Antibody Fv design against the CS1 type fimbrial major subunit

The starting design is an antibody Fv of 233 residues that sits across strands and neighboring loops of its target, the CS1 type fimbrial major subunit from Gammaproteobacteria. All structures here are modeled, so every effect on binding is a prediction rather than a measurement.

Target sequence: MIKQWAIAASLGAATLMSSQVFAAREEHEFEISVNIPTLAFYVIPAETDWIHREQRLPWNPHTSTLGGLRKYFDVKHDTSAIEARLESEPYISNGNDAENIYLRVSFNGQELSHDTQPRQVVSAQDAMTGSRVRLDIEPTVPSGGYKPGNFYGNVLLVFSAAAP

Starting design: VH: EVKLEESGGGLVQAGGSMKLSCVASGFIFKNQFMNWVRQSPEKGLEWVAEISTKSQDYATHYAESVKGRFSISRDDSRSTVYLQMNNLRAEDTGIYYCTRQDYALFLALAYWGQGTSVTVSS VL: DIVLTQSPASLAVSPGQRATISCRPSESIDDLLSLLFNWFQQKPGQPPKLLIYAASNLASGVPARFTGSGSGTDFSLNIHPMEEDDIAMYFCQQRYNSRRTFGGGTKLEIK

Binder residues are marked heavy or light, and numbering runs sequentially along each chain. In CDR-H3, heavy Tyr103 lies against target Asp74, Lys76, Gly130 and Ser131, while heavy Phe106 meets target Leu39 and Tyr42. Heavy Phe33 and Gln56 both rest on target Arg132. Leucines of light CDR-L1 touch target Pro37, Ile44, Pro45 and Thr48, and light Asn97 and Ser98 hydrogen-bond to the target loop from Glu47 to Asp49. Each mutant is compared with the parent sequence, meaning the best design up to that point.

1. Heavy p.Tyr103Phe is a poorer predicted binder than the parent sequence and is not kept. Besides its packing, the tyrosine hydrogen-bonds to target Asp74 and the backbone of target Arg132, and its own backbone bonds to target Tyr42. Phenylalanine lacks only the hydroxyl, yet the mutant cannot be placed reliably on the target. The polar tip of the ring therefore seems to matter.

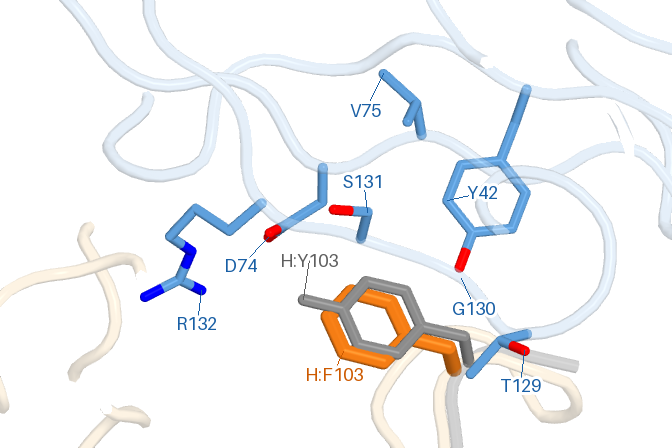
Heavy p.Tyr103Phe, with the old side chain in gray, the new one in orange and target residues, including Tyr42, Asp74 and Arg132, in blue. Only one of the repeated predictions is pictured each time, with dashes for its possible hydrogen bonds; the description keeps to bonds found in a majority of the models.

2. Heavy p.Gln56Glu, in CDR-H2, is predicted to bind far more weakly and is dropped. The glutamine lies against target Tyr72 and Arg132 and hydrogen-bonds to the arginine's backbone. Glutamate has nearly the same shape but cannot donate a hydrogen bond, so its charge may be poorly accommodated in this parent's arrangement. The modeled complex is too uncertain to confirm this.

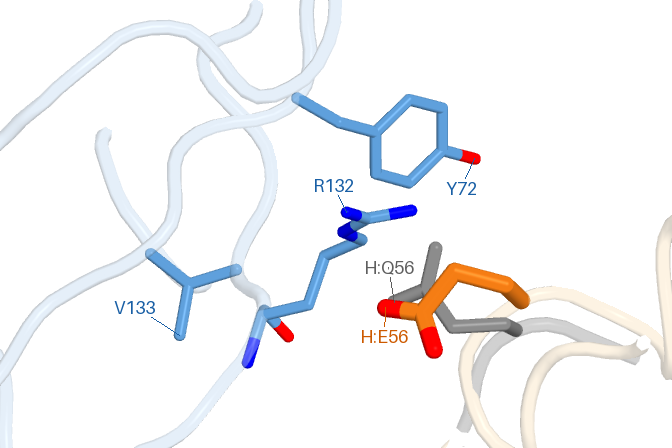
Heavy p.Gln56Glu beside target Tyr72, Arg132 and Val133.

3. Heavy p.Tyr103Ala underperforms in silico by a wide margin, so the tyrosine stays. No dependable binding mode emerges. A methyl group can neither hydrogen-bond to target Asp74 nor cover target Lys76, Gly130 and Ser131. The larger setback than with phenylalanine suggests that the ring contributes as well as the hydroxyl.

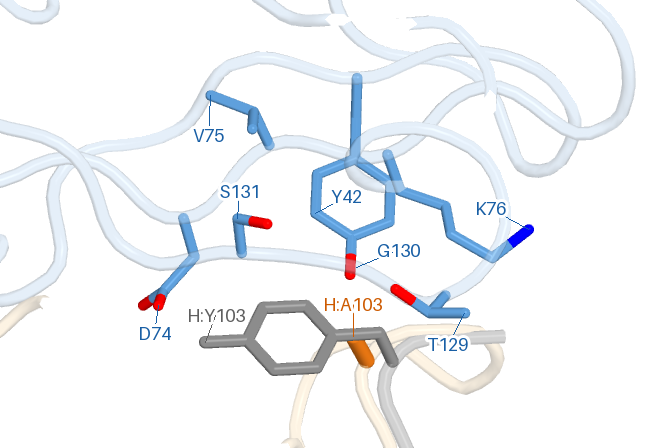
Heavy p.Tyr103Ala among target Tyr42, Asp74, Lys76, Gly130 and Ser131.

4. Heavy p.Gln56Gly is predicted to bind about as well as the parent sequence, which is retained. Glycine gives up the contact with target Tyr72 and only grazes target Arg132. However, heavy Ser55 now hydrogen-bonds to that arginine's backbone, heavy Asp57 bonds to target Tyr72, and heavy Asn31 meets target Thr129. These new contacts plausibly make up for the missing side chain.

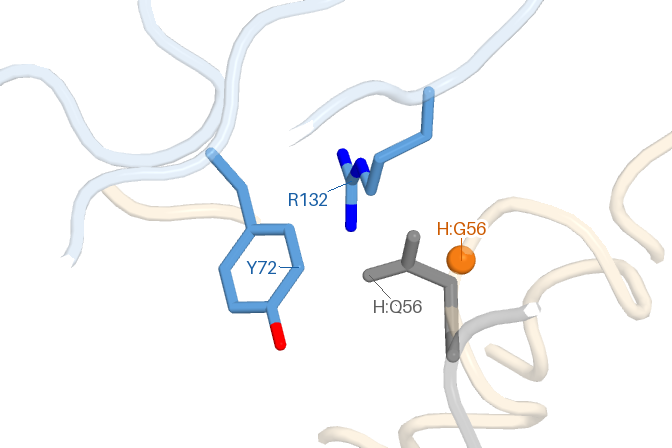
Heavy p.Gln56Gly with target Tyr72 and Arg132.

5. Heavy p.Gln56Trp is a much poorer predicted binder and is discarded. Where glutamine fits against target Tyr72 and Arg132, tryptophan yields no trustworthy placement. The rigid indole may be too bulky for a site that tolerates having no side chain at all.

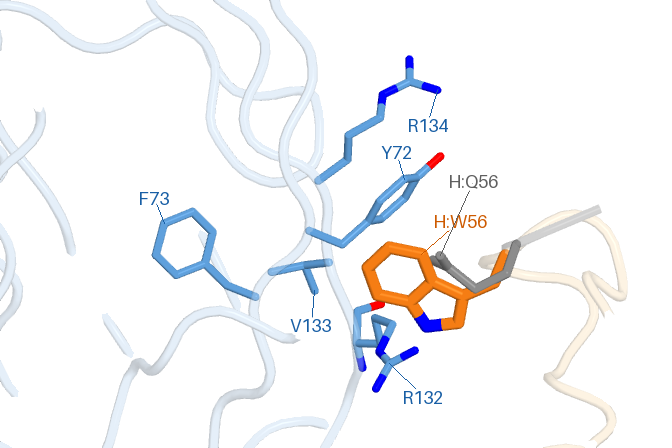
Heavy p.Gln56Trp laid onto the earlier design's pose, near target Tyr72, Arg132 and Arg134.

6. Heavy p.Tyr103His is predicted to bind much more weakly, leaving the parent sequence unchanged. Histidine is aromatic and polar, but it is shorter than tyrosine and probably cannot reach the same partners, target Asp74 and the backbone of target Arg132. Its own contacts remain unknown because the complex is not modeled with confidence.

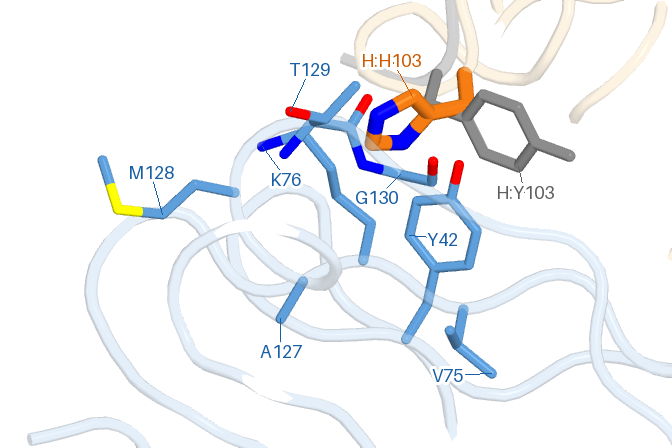
Heavy p.Tyr103His overlaid on the earlier design's pose, with target Tyr42, Lys76, Thr129 and Gly130.

7. Heavy p.Phe33Leu, in CDR-H1, greatly outperforms the parent sequence in silico and replaces it. Both the old ring and the new branched side chain lie against target Arg132, so the contacts do not explain the gain. One possibility is that the smaller leucine leaves the arginine more room while preserving a nonpolar surface beside it.

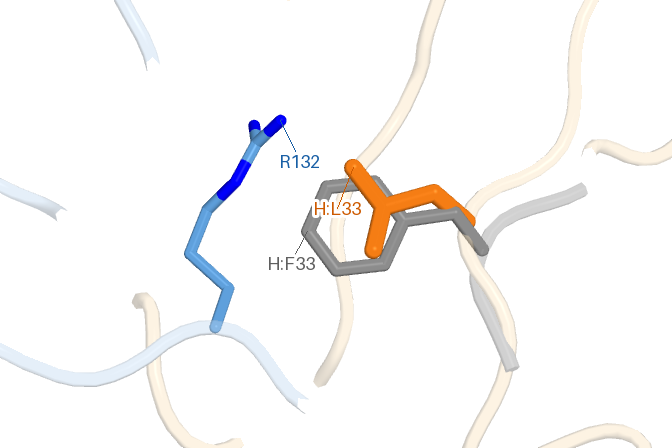
Heavy p.Phe33Leu next to target Arg132.

8. Heavy p.Tyr103Thr is a far poorer predicted binder and is not adopted. In the new parent sequence, the tyrosine still hydrogen-bonds to target Tyr42 and Asp74 and covers target Lys76, Gly130 and Ser131. The mutant finds no convincing position on the target. Threonine carries its hydroxyl close to the backbone, presumably too far back to stand in for that of tyrosine.

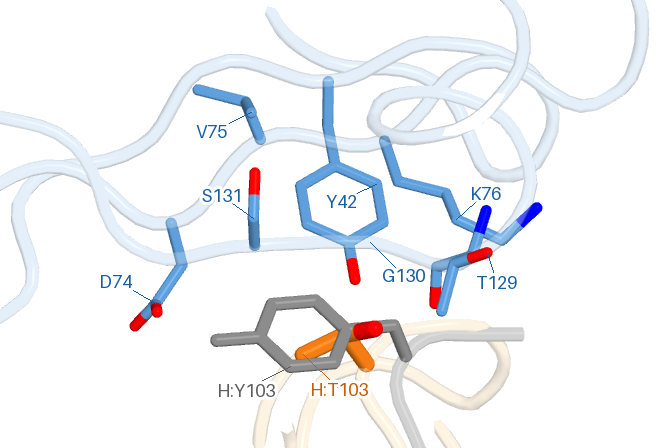
Heavy p.Tyr103Thr placed on the earlier design's pose, among target Tyr42, Asp74, Lys76 and Ser131.

9. Light p.Ser98Arg, in CDR-L3, underperforms severely in silico and is set aside. In this parent sequence, the serine only brushes target Ala46, Glu47 and Arg132. An arginine could in principle pair with the glutamate, but no reliable complex results. Its bulk, or repulsion from target Arg132, may outweigh that attraction.

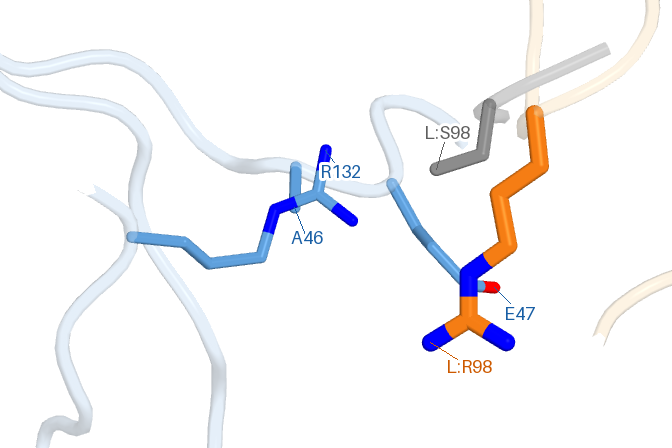
Light p.Ser98Arg laid onto the earlier design's pose, beside target Ala46, Glu47 and Arg132.

10. Heavy p.Ser55Val, in CDR-H2, is predicted to bind more tightly and is carried forward with heavy Leu33. The serine has no consistent contact with the target, whereas valine nestles against target Tyr72 and Val133. Elsewhere, light Ser98 gains a hydrogen bond to target Glu47, and heavy Gln56 loses its packing against target Arg132. The benefit likely comes from matching a small hydrophobic side chain to a nonpolar patch on the strands.

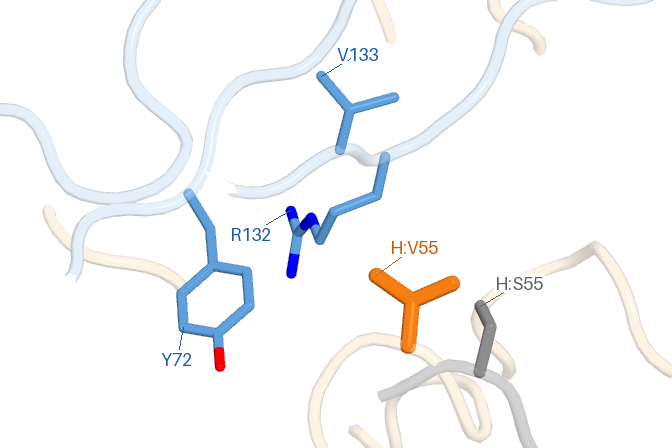
Heavy p.Ser55Val with target Tyr72, Arg132 and Val133.

11. Heavy p.Gln56Glu, now made alongside heavy Leu33 and Val55, performs on a par with the parent sequence in silico, and glutamine is kept. Contact with target Tyr72 persists, and a hydrogen bond to target Arg132 becomes a salt bridge. The cost of stripping water from the carboxylate may cancel the gain from pairing it. The contrast with mutant 2 suggests that tolerance for this charge depends on the surrounding binder residues.

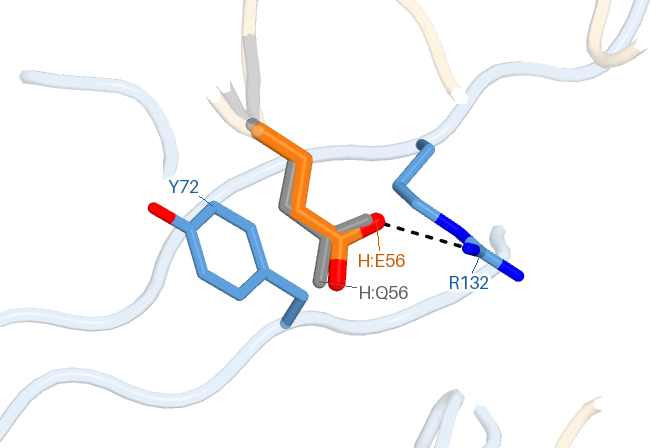
Heavy p.Gln56Glu alongside target Tyr72 and Arg132.

12. Heavy p.Gln56Trp, in this same background, is predicted to bind far more weakly and is again rejected. The indole does lie against target Tyr72 and Arg132, but the glutamine's hydrogen bond to that arginine disappears, as does the bond from light Ser98 to target Glu47. A loss on the other chain hints that making room for the ring shifts how the whole Fv sits.

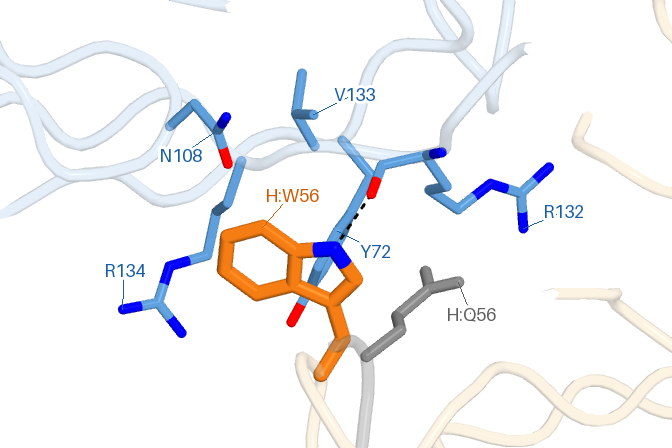
Heavy p.Gln56Trp near target Tyr72, Asn108, Arg132 and Arg134.

13. Light p.Asp30Asn, in CDR-L1, leaves predicted binding essentially unchanged and is not taken up. Aspartate and asparagine each make only glancing contact with target His52. The negative charge appears to matter little at this edge of the interface.

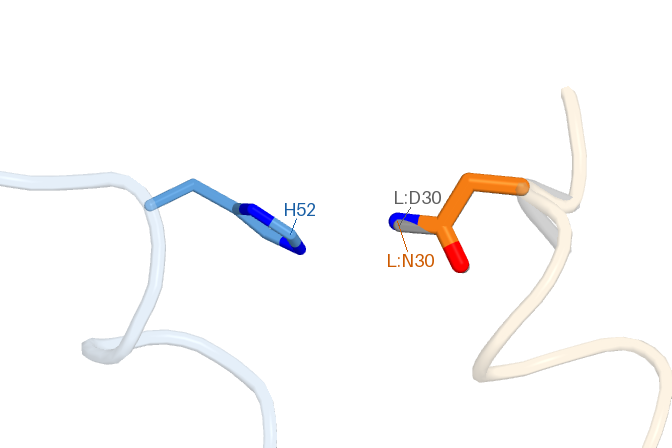
Light p.Asp30Asn beside target His52.

14. Heavy p.Leu107Phe, in CDR-H3, is a much poorer predicted binder, so the leucine remains. It rests against target Asp74 in the parent sequence, while the mutant has no well-defined binding mode. A larger, flat ring may crowd this spot and disturb the loop that also carries heavy Tyr103.

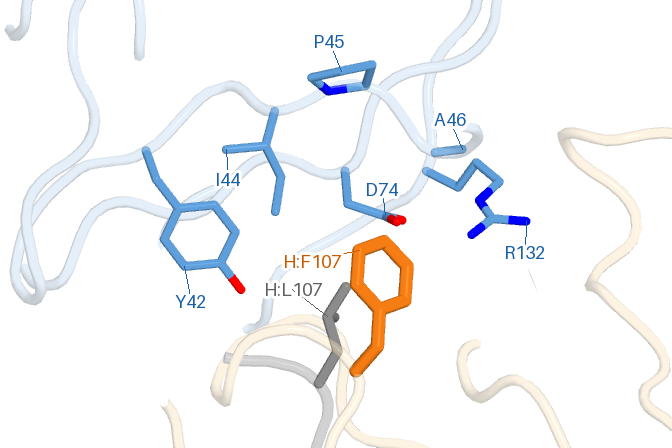
Heavy p.Leu107Phe overlaid on the earlier design's pose, with target Tyr42, Ile44, Asp74 and Arg132.

15. Heavy p.Gln101Arg, also in CDR-H3, outperforms the parent sequence in silico and is kept. The glutamine makes no lasting target contact, but the longer arginine forms a salt bridge with target Asp74. Heavy Leu107 also gains packing against target Tyr42 and Ile44, and light Asn97 against target Glu47. The new positive charge lies near target Arg132, a repulsion that the salt bridge and added packing apparently outweigh.

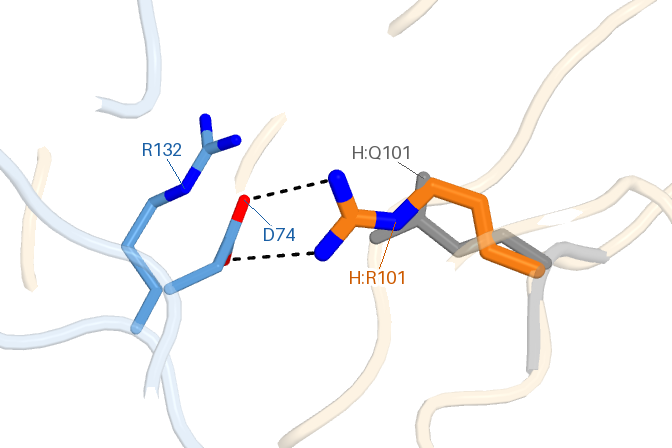
Heavy p.Gln101Arg with target Asp74 and Arg132.

The best design overall is heavy p.Phe33Leu/p.Ser55Val/p.Gln101Arg, paired with the original light chain. It is predicted to bind far more tightly than the starting design, and its interface is modeled with confidence.

Final design: VH: EVKLEESGGGLVQAGGSMKLSCVASGFIFKNQLMNWVRQSPEKGLEWVAEISTKVQDYATHYAESVKGRFSISRDDSRSTVYLQMNNLRAEDTGIYYCTRRDYALFLALAYWGQGTSVTVSS VL: DIVLTQSPASLAVSPGQRATISCRPSESIDDLLSLLFNWFQQKPGQPPKLLIYAASNLASGVPARFTGSGSGTDFSLNIHPMEEDDIAMYFCQQRYNSRRTFGGGTKLEIK

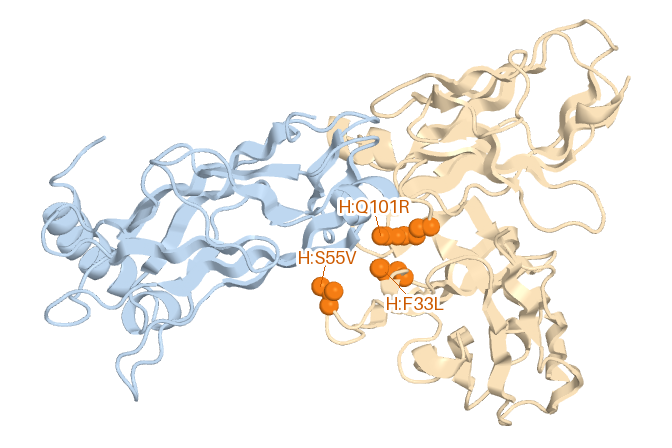
The whole final complex, with the target in pale blue, the binder in pale orange and the side chains that differ from the start as orange spheres.

The predictions favor a binder anchored by CDR-H3 on the strands around target Tyr42 and Asp74. Heavy position 103 calls for tyrosine, which combines a broad ring with a far-reaching hydroxyl. Arginine at heavy 101 gives target Asp74 a charged partner, while heavy Phe106 and Leu107 cover target Tyr42 and Ile44. Nearby, modest aliphatic side chains are favored: leucine at heavy 33 against target Arg132, and valine at heavy 55 against target Tyr72. Glutamine suits heavy 56, although glycine is comparable in the starting background. In the final model, light Asn97 and Ser98 supply small polar side chains that hydrogen-bond to the acidic target loop from Glu47 to Asp49.

The predictions disfavor replacing heavy Tyr103, even with phenylalanine, and adding bulk through tryptophan at heavy 56, phenylalanine at heavy 107 or arginine at light 98. A nearby opposite charge is not enough to justify a mutation, since glutamate at heavy 56 at best matches glutamine. Modeled binding benefits instead from a smaller hydrophobic residue at heavy 33 and from giving idle positions, heavy 55 and 101, side chains that complement the target surface within their reach.